Reshaping a nanobody against a TetR family regulator

The starting design was a nanobody of 112 residues, lying across a mostly helical surface of its target, a TetR family transcriptional regulator from Jannaschia. Every structure and binding outcome here was computed, and none was measured.

The target sequence: MTGLSKETLLPRLAAHLLDQGLAGASLRPMARAAGTSDRMLIYHFGTKEELIVETLGVVAADLSARLDTALPPGPANDMATLAGQVLMVIRAPAAAGHFRIWLEVLSDPERQALAGAILDGFHGWVAAHLPQGLPDPEGSAAALLTFVEGAVILEAAGRGAVTDRAIGALFGSKD

The starting nanobody: EVQLVESGGGLVQAGGSLRLSCVASGITLSDSLTAWYRQPPGNERDWVATIGRGEPRYADSVKGRFTVSRDNAKNTLYLQMNSLEPEDTATYYCWDKKKFIWGQGTLVTVSS

Predicted starting complex, target first:
């Protein structure tokens, strides 16, 4: 076997971007990190942009898997518990690269469609994990998504204490 | 390579039923968390139902009327939609979390 498959390449490419951010999203460094050539990357992915988009999809899927590992399956007991559990993932050192890349994606207006598609996936994740019996499940999902995005920004700014105070105010604490 | 193809959409009267299919290639659905979403005309894409290893989950607006299921031999995800209402009119998409990929969509129109 003279070439590597997409399935083998993508985890290596994702690890490279998690380490280097979008500054590392060029063919030569990505090919080196994946153990292949520029030509083989173009063969598998078509263009540099398609390569980057597919690699960012793997980064997003990895974050989603970390959320699944960190939370019990099924609906959370209450919104404050769910928010706290997601916040623990946001603060995990192992997820720091994921959220750094996310902020880079959000800052690029040419990646708005990609950002929207990623958020649509996480919206469904939130909806599937909401506590049962909420008076306004759609509003609660929107509130949690808004909280999560704000938390990512506040953590990046070293202002995590603001986020801690917000959980009780927004979702009510479990005494 | 990895592809999700939805089918089964169409025009149906309120109170009627439809069954949507999503055929996967390049991934194995039994190893994945997959979901149905819908996008009403002029609106954002909304989550409908999720199936994985545990019990399926449903949006409150469809619970009791819609059933998600999977046929591993055919690598196909299904959405059985009963008691359809005009508010169910949307383009329906399947989604694979493992590869973070969307299907192309199938249009469902529910008339009064």
């Amino acid at each position: 076997m003279t070439g590597l498959s997409k399935e083998t390449l993508l985890p290596r490419l994702a690890a490279h971007l998690l380490d280097q951010g979008l500054a590392g999203a060029s063919l030569r460094p990505m090919a080196r990190a994946a153990g292949t050539s520029d030509r083989m990357l173009i063969y598998h992915f078509g263009t540099k942009e398609e390569l980057i988009v597919e690699t960012l999809g793997v980064v997003a899927a990895d974050l989603s898997a970390r959320l699944d590992t960190a939370l019990p399956p099924g609906p959370a007991n209450d919104m404050a518990t769910l928010a706290g559990q997601v916040l623990m993932v946001i603060r995990a050192p192992a997820a720091a690269g994921h959220f750094r890349i996310w902020l880079e994606v959000l800052s690029d207006p040419e990646r708005q469609a990609l950002a929207g598609a990623i958020l649509d996936g996480f919206h469904g994740w939130v909806a599937a994990h909401l506590p049962q019996g909420l008076p306004d499940p759609e509003g609660s999902a929107a509130a949690l998504l808004t909280f999560v995005e704000g938390a990512v920004i506040l953590e990046a700014a070293g202002r995590g204490a603001v986020t801690d105070r917000a959980i009780g105010a927004l979702f009510g604490s479990k005494d | 390579e990895v592809q999700l193809v939805e089918s089964g959409g169409g025009l149906v009267q309120a109170g009627g039923s439809l069954r949507l299919s999503c055929v996967a290639s390049g991934i194995t659905l039994s190893d994945s968390l997959t979901a149905w979403y819908r996008q009403p005309p002029g609106n954002e894409r909304d989550w409908v139902a999720t199936i994985g290893r545990g019990e399926p989950r449903y949006a409150d607006s469809v619970k009791g009327r819609f059933t998600v299921s999977r046929d591993n031999a055919k690598n196909t995800l299904y959405l059985q939609m009963n008691s359809l209402e005009p508010e169910d009119t949307a383009t329906y998409y399947c989604w694979d979390k493992k590869k973070f990929i969307w299907g192309q969509g199938t249009l469902v129109t529910v008339s009064s």

Residues are numbered sequentially along each chain, without an antibody numbering scheme. In the binder's CDR3 loop, F100 sat among small and hydrophobic target residues, W95 covered target G121, and K97 formed a salt bridge with target D68. The framework brought Y37, R45, W47 and W102 against the target helix between D120 and A128, and CDR2 contributed R57. I'll call the best design at any moment the template.

The first design carried K98M, at a CDR3 lysine that only grazed target A61. Introducing it sharply decreased the predicted affinity. No reliable pose emerged, and the lysine's faint contact did not explain so large a loss.

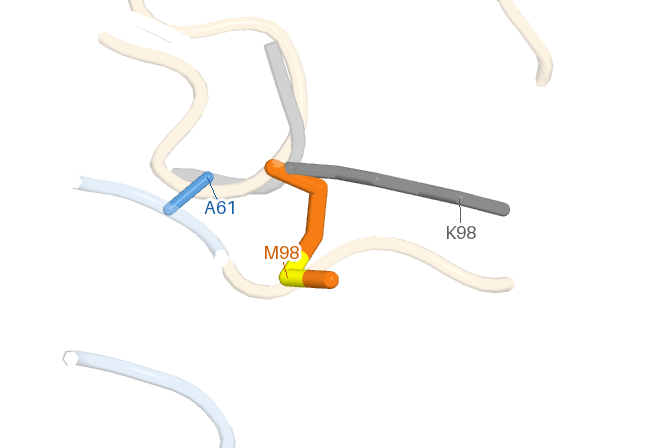
K98M near target A61, laid onto the earlier design's pose, with the old side chain gray, the new one orange and the target's residues blue. Only one of the repeated predictions is pictured each time, with dashes for its possible hydrogen bonds; the text counts only contacts that most of the models share.

K98F put an aromatic ring in place of that same lysine beside target A61. Engineered into the template, it greatly loosened modelled binding, and the binder could not be placed with confidence. Losing the positive charge may have mattered, since this target surface carries several acidic residues.

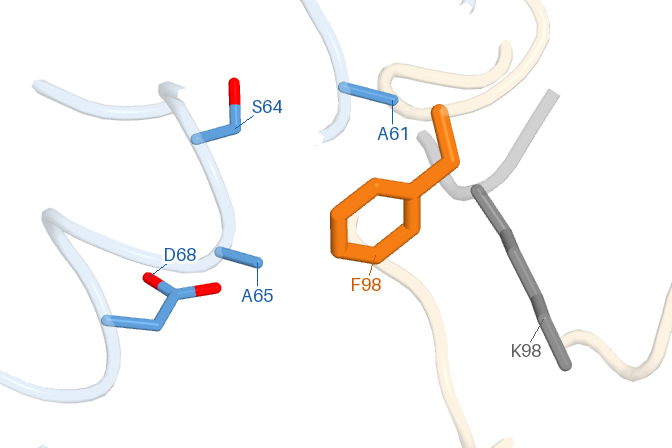
K98F with target A61, S64, A65 and D68.

W95H changed the CDR3 tryptophan lying on target G121. The computed affinity trailed the template's by a wide margin, with no dependable pose. Glycine leaves a flat, exposed patch on a helix, and a broad indole plausibly covered it better than a smaller, more polar ring.

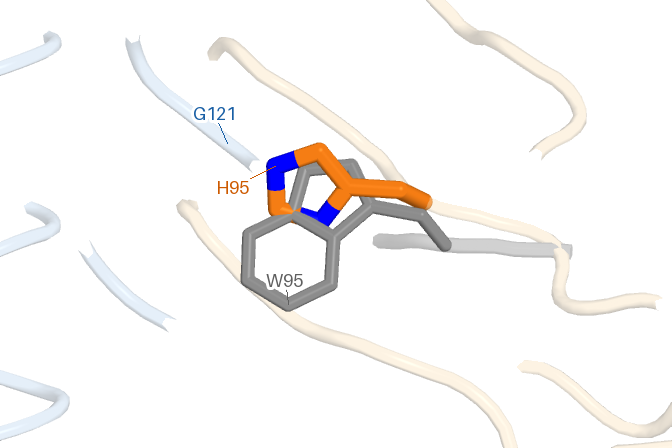
W95H with target G121.

F100I replaced the binder phenylalanine nestled against target G57, A60, A61, I118 and F122. Following this change, the binder was predicted to bind far more weakly. Its placement was uncertain, but the result suggested that a short, branched hydrophobic side chain could not fill the space of a flat ring.

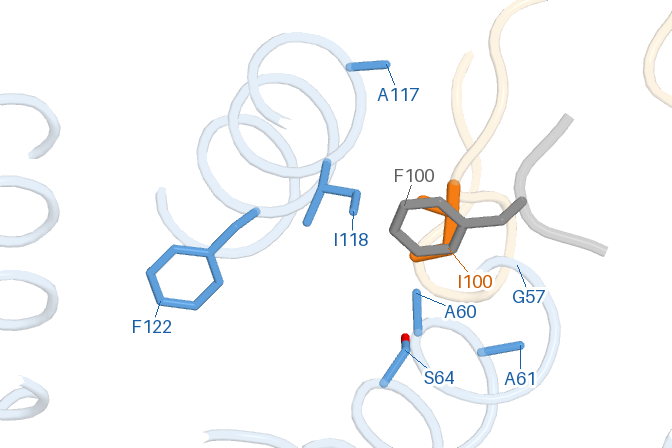
F100I among target G57, A60, A61, I118 and F122.

In CDR2, R57W replaced the arginine resting on target P75 and A128. Modelled with the target, the variant seemed a much weaker binder and had no trustworthy pose. A rigid indole may have been unable to follow the path of the flexible, charged arginine.

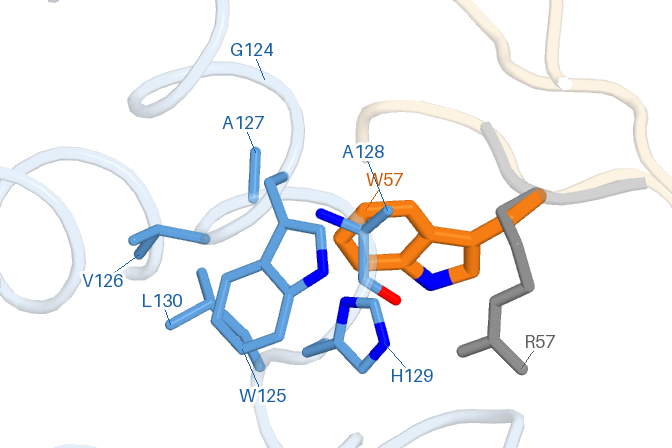
R57W, laid onto the earlier design's pose, with target G124 through L130.

R57Y exchanged that arginine, with its contacts to target P75 and A128, for a smaller aromatic bearing a hydroxyl. With it included, the binder was expected to fall far short of the template. Again no pose was convincing, and tyrosine apparently could not supply the reach or charge of arginine either.

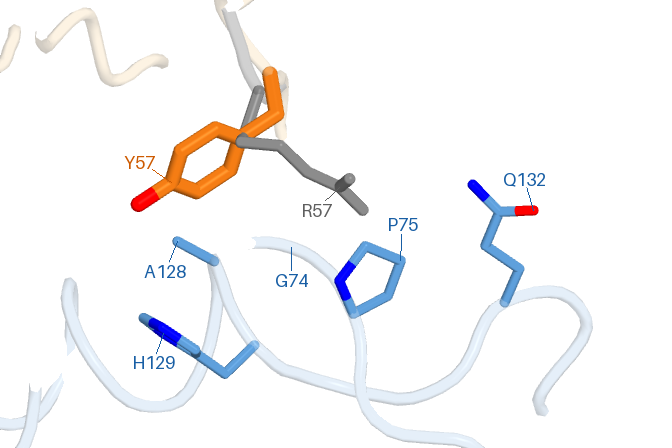
R57Y, laid onto the earlier design's pose, near target P75, A128, H129 and Q132.

A59I enlarged a CDR2 alanine that had no consistent contact with the target. Introducing it greatly increased the predicted affinity, and this design became the template. The isoleucine leaned on target E138, presumably using its extra reach to meet the nonpolar stem of the glutamate. Elsewhere, binder L33 met target W125 and A128, and binder D46 hydrogen bonded to target H123, while binder Y37, W47 and R57 lost their packing on target G124, A128 and P75, respectively. The gain may therefore have reflected a wider resettling of the interface.

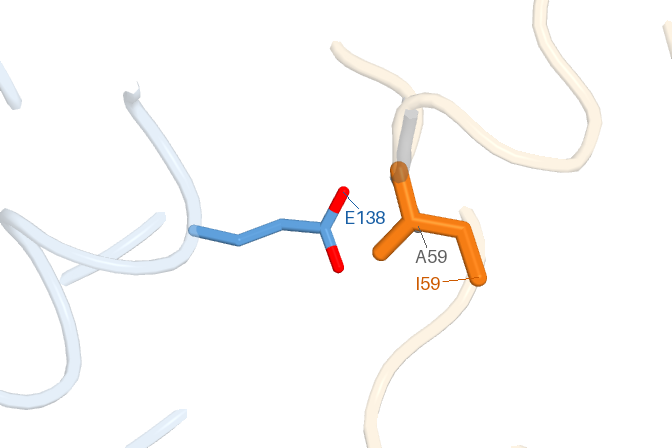
A59I with target E138, the old binder laid onto the new pose.

K98L then replaced the binder lysine that brushed target A61. Engineered into the new template, it loosened computed binding severely and left no credible pose. Like methionine and phenylalanine, leucine removed a charge, though the contacts offered no clear explanation.

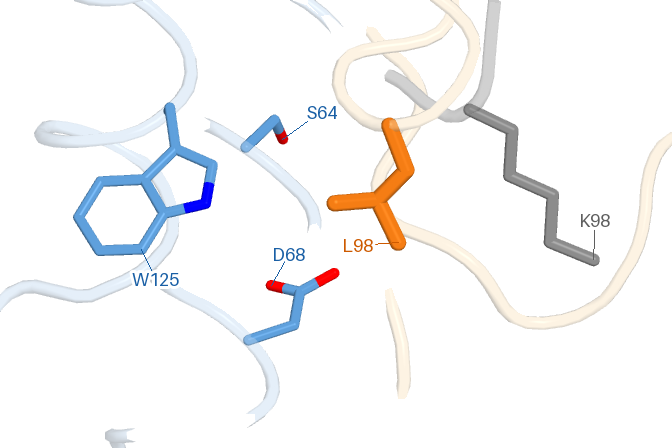
K98L, laid onto the earlier design's pose, with target S64, D68 and W125.

G52R added a long side chain at a CDR2 glycine that had made no lasting target contact. The predicted affinity exceeded the template's, so G52R was carried forward with A59I. The arginine lay along target A128 and H129 and hydrogen bonded to H129 and the backbone of target P73, which binder R53 now bonded to as well. Arginine probably suited this spot because its stem could pack against the end of the helix while its polar tip reached the adjacent loop.

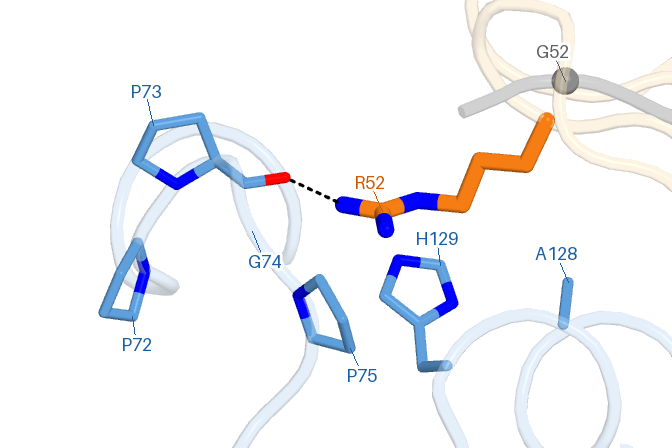
G52R with target P72 through P75, A128 and H129.

The next design combined K99R+F100I. Binder K99 had skimmed target G57 and A61, while binder F100 now packed against target A60, A61, S64, I118, G121 and F122. Following these changes, the binder was predicted to bind much more weakly. R99 found no stable partner, and I100 kept target I118 but otherwise shifted to L56, G57 and L114. Binder I101 picked up target V53, and binder R57 bonded to the backbone of target P131. Losing the ring was a likely cause, given the result for F100I alone, though K99R may have contributed.

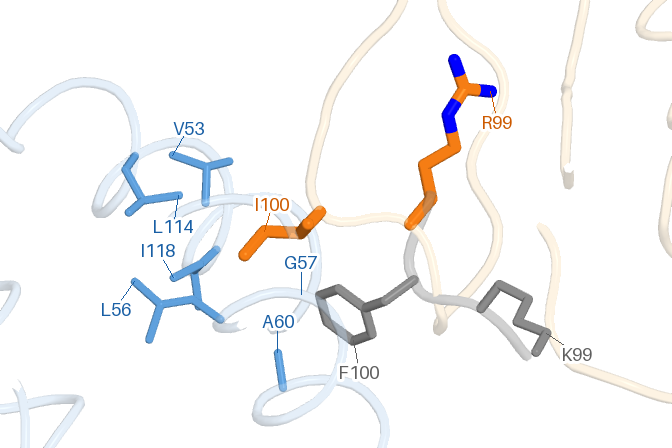
K99R+F100I with target V53, L56, G57, L114 and I118, the old binder laid onto the new pose.

K99F changed only the lysine at the edge of target G57 and A61. Modelled in the complex, this variant appeared to be a far weaker binder. The ring merely brushed target G57, V58 and A61, so it may have given up a charge without finding anywhere to bury itself. The contacts did not account for the size of the drop.

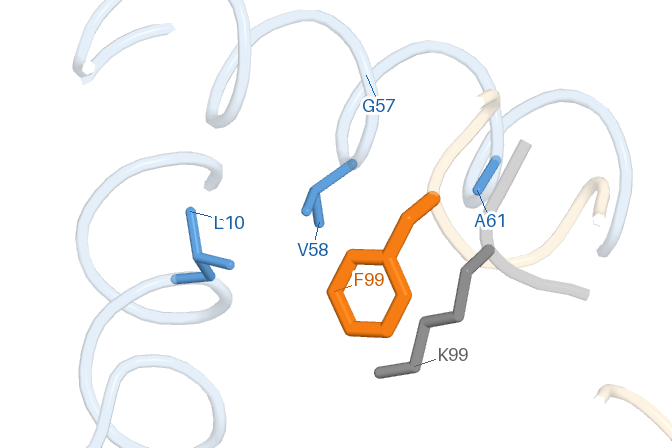
K99F with target L10, G57, V58 and A61.

R57L replaced an arginine that, in this template, hydrogen bonded to the backbone of target A127 and L130 and rested against L130. With leucine there, the binder was expected to underperform the template badly. L57 held no regular contact, binder L33 lost target W125 and A128, and binder R52 lost its bond to target H129. Helix ends expose backbone carbonyls to donors such as arginine, and removing that anchor probably unsettled the neighbors.

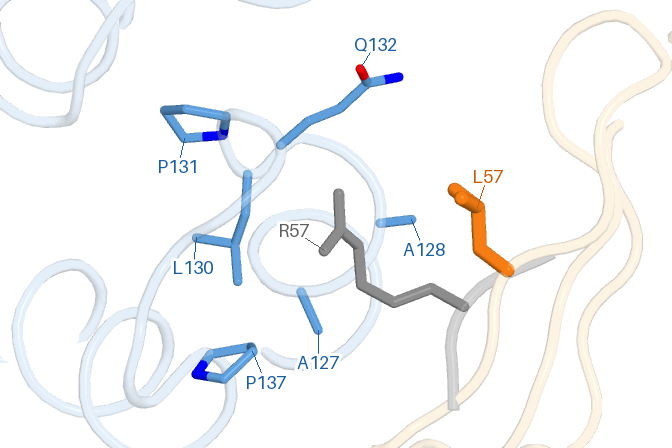
R57L with target A127, A128, L130, P131 and Q132.

K98R kept the positive charge at the binder position lightly touching target A61. Introducing it decreased the predicted affinity, though less drastically than the hydrophobic replacements had. Arginine made the same glancing contact. Charge may thus have been part of the story, but nothing in the contacts showed why lysine was preferred.

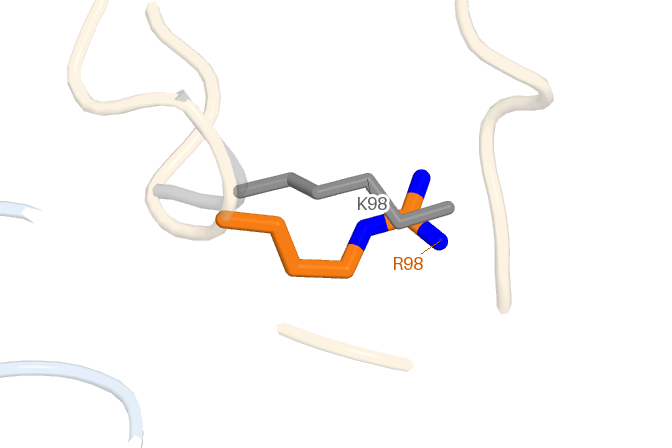
K98R, with no target residue close enough to be drawn.

D31N+K97Q changed a CDR1 aspartate with no settled target contact, together with the CDR3 lysine that packed on target S64 and D68 and formed a salt bridge to D68. Engineered into the template, the pair tightened modelled binding, and both were kept. N31 still had no regular partner. Q97 hydrogen bonded to target D68 and the backbone of S64 and packed against target S64 and W125, while binder W47 lost target G124. An amide can both donate and accept hydrogen bonds, which may have suited this mixed surface. However, D31N also removed a negative charge, and neither change was tested alone.

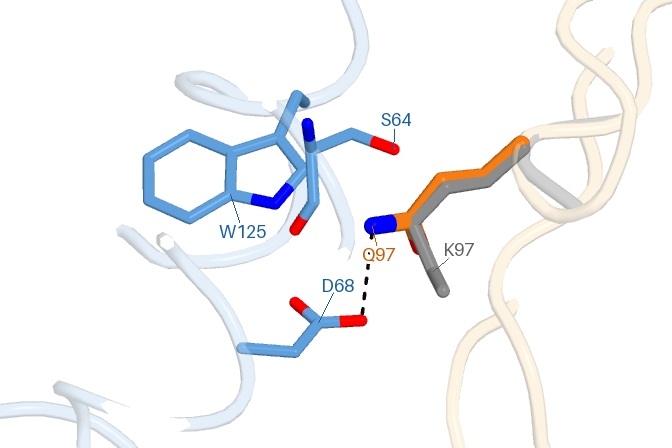
K97Q with target S64, D68 and W125.

R52Q+Q97R altered both the binder arginine spanning target P73, A128 and H129 and the new glutamine beside target S64, D68 and W125. The computed affinity fell far below the template's. R97 packed on the same residues and restored the salt bridge, but Q52 scarcely reached A128 and H129 and lacked the arginine's hydrogen bonds. Binder R57 also lost target A128, and binder W102 lost target A117. The shorter side chain at 52 seemed the likelier cause, although the paired changes left that open.

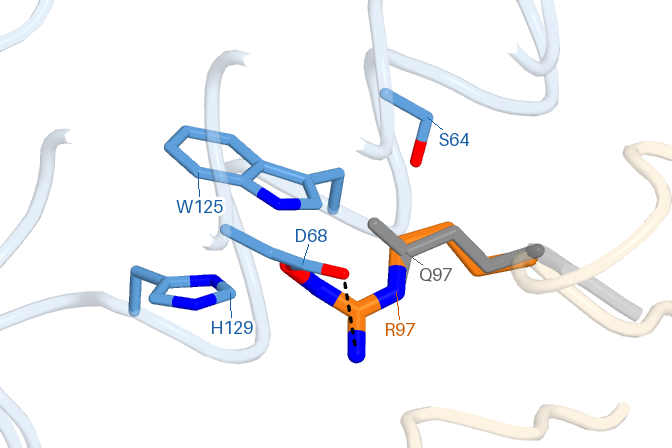
Q97R with target S64, D68, W125 and H129.

I59M put a more flexible side chain in place of the isoleucine against target E138. Following this change, the binder was predicted to bind about as strongly as before, and the template kept isoleucine. Methionine still met E138, as binder D60 now did. Binder W47 regained target G124, while binder D46 lost its bond to target H123. Either hydrophobic side chain apparently had enough reach.

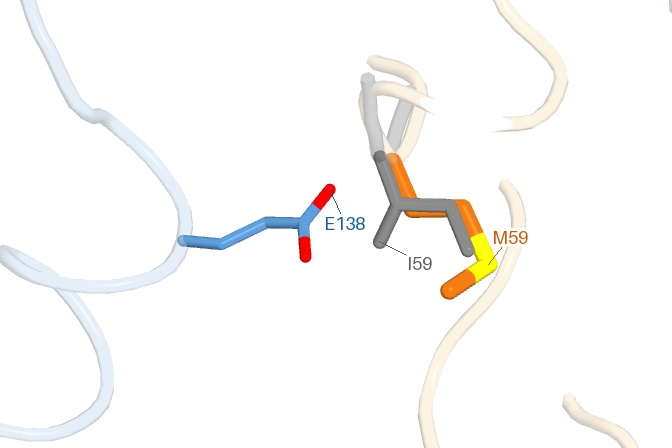
I59M with target E138.

R57P+I59P replaced the binder arginine that bonded to the backbone of target A127 and L130 and packed on A128 and L130, along with the isoleucine on target E138. With both prolines included, the binder was expected to lag far behind the template. P57 touched only A127, and P59 kept E138. Binder R52 traded its bond to target H129 for backbone bonds to A127 and A128 and packing on target P75. Binder Y37 and D46 lost their bonds to target G121 and H123, respectively. Proline donates no hydrogen bonds and restricts the backbone, so lost anchoring and an altered loop may both have played a part.

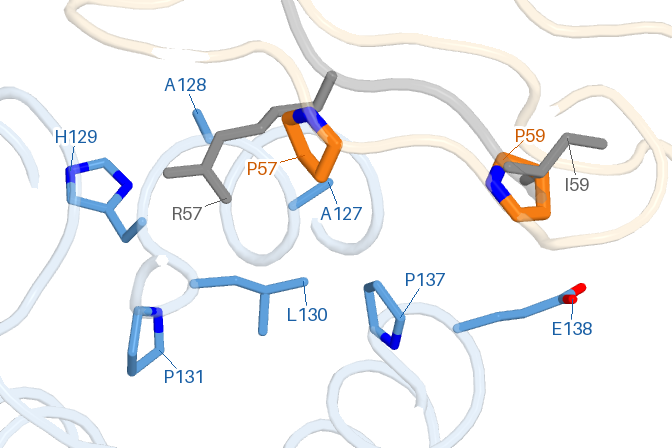
R57P+I59P with target A127, A128, H129, L130 and E138.

The best design overall carried D31N+G52R+A59I+K97Q. It was predicted to bind far better than the starting nanobody, and its interface was modelled with confidence.

Its sequence: EVQLVESGGGLVQAGGSLRLSCVASGITLSNSLTAWYRQPPGNERDWVATIRRGEPRYIDSVKGRFTVSRDNAKNTLYLQMNSLEPEDTATYYCWDQKKFIWGQGTLVTVSS

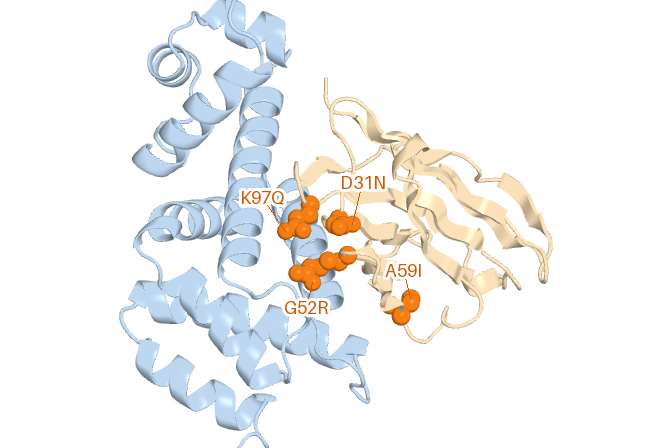
The whole final complex, with the target pale blue, the binder pale orange and the side chains of D31N+G52R+A59I+K97Q as orange spheres.

So what did this target want from a binder? The predictions favored broad aromatic side chains over its small helical residues, with binder W95 on target G121 and binder F100 among target A60, A61, I118 and F122. Binder Y37, R45, D46, W47 and W102 supported them along the helix around target D120 and H123, although these were never varied. At the end of that helix and in the nearby loops, the predictions favored arginines at binder positions 52 and 57, long enough to pack and also donate hydrogen bonds to the target backbone. They favored isoleucine or methionine at binder position 59, against target E138, and glutamine at 97, facing target S64, D68 and W125, when accompanied by asparagine at 31.

The changes to avoid, on these predictions, were smaller side chains at binder positions 95 and 100, aromatic or aliphatic replacements at 57, and paired prolines in CDR2. The binder's lysines at 98 and 99 were also best left alone: they hardly touched the target, yet every design that replaced one was predicted to bind more weakly.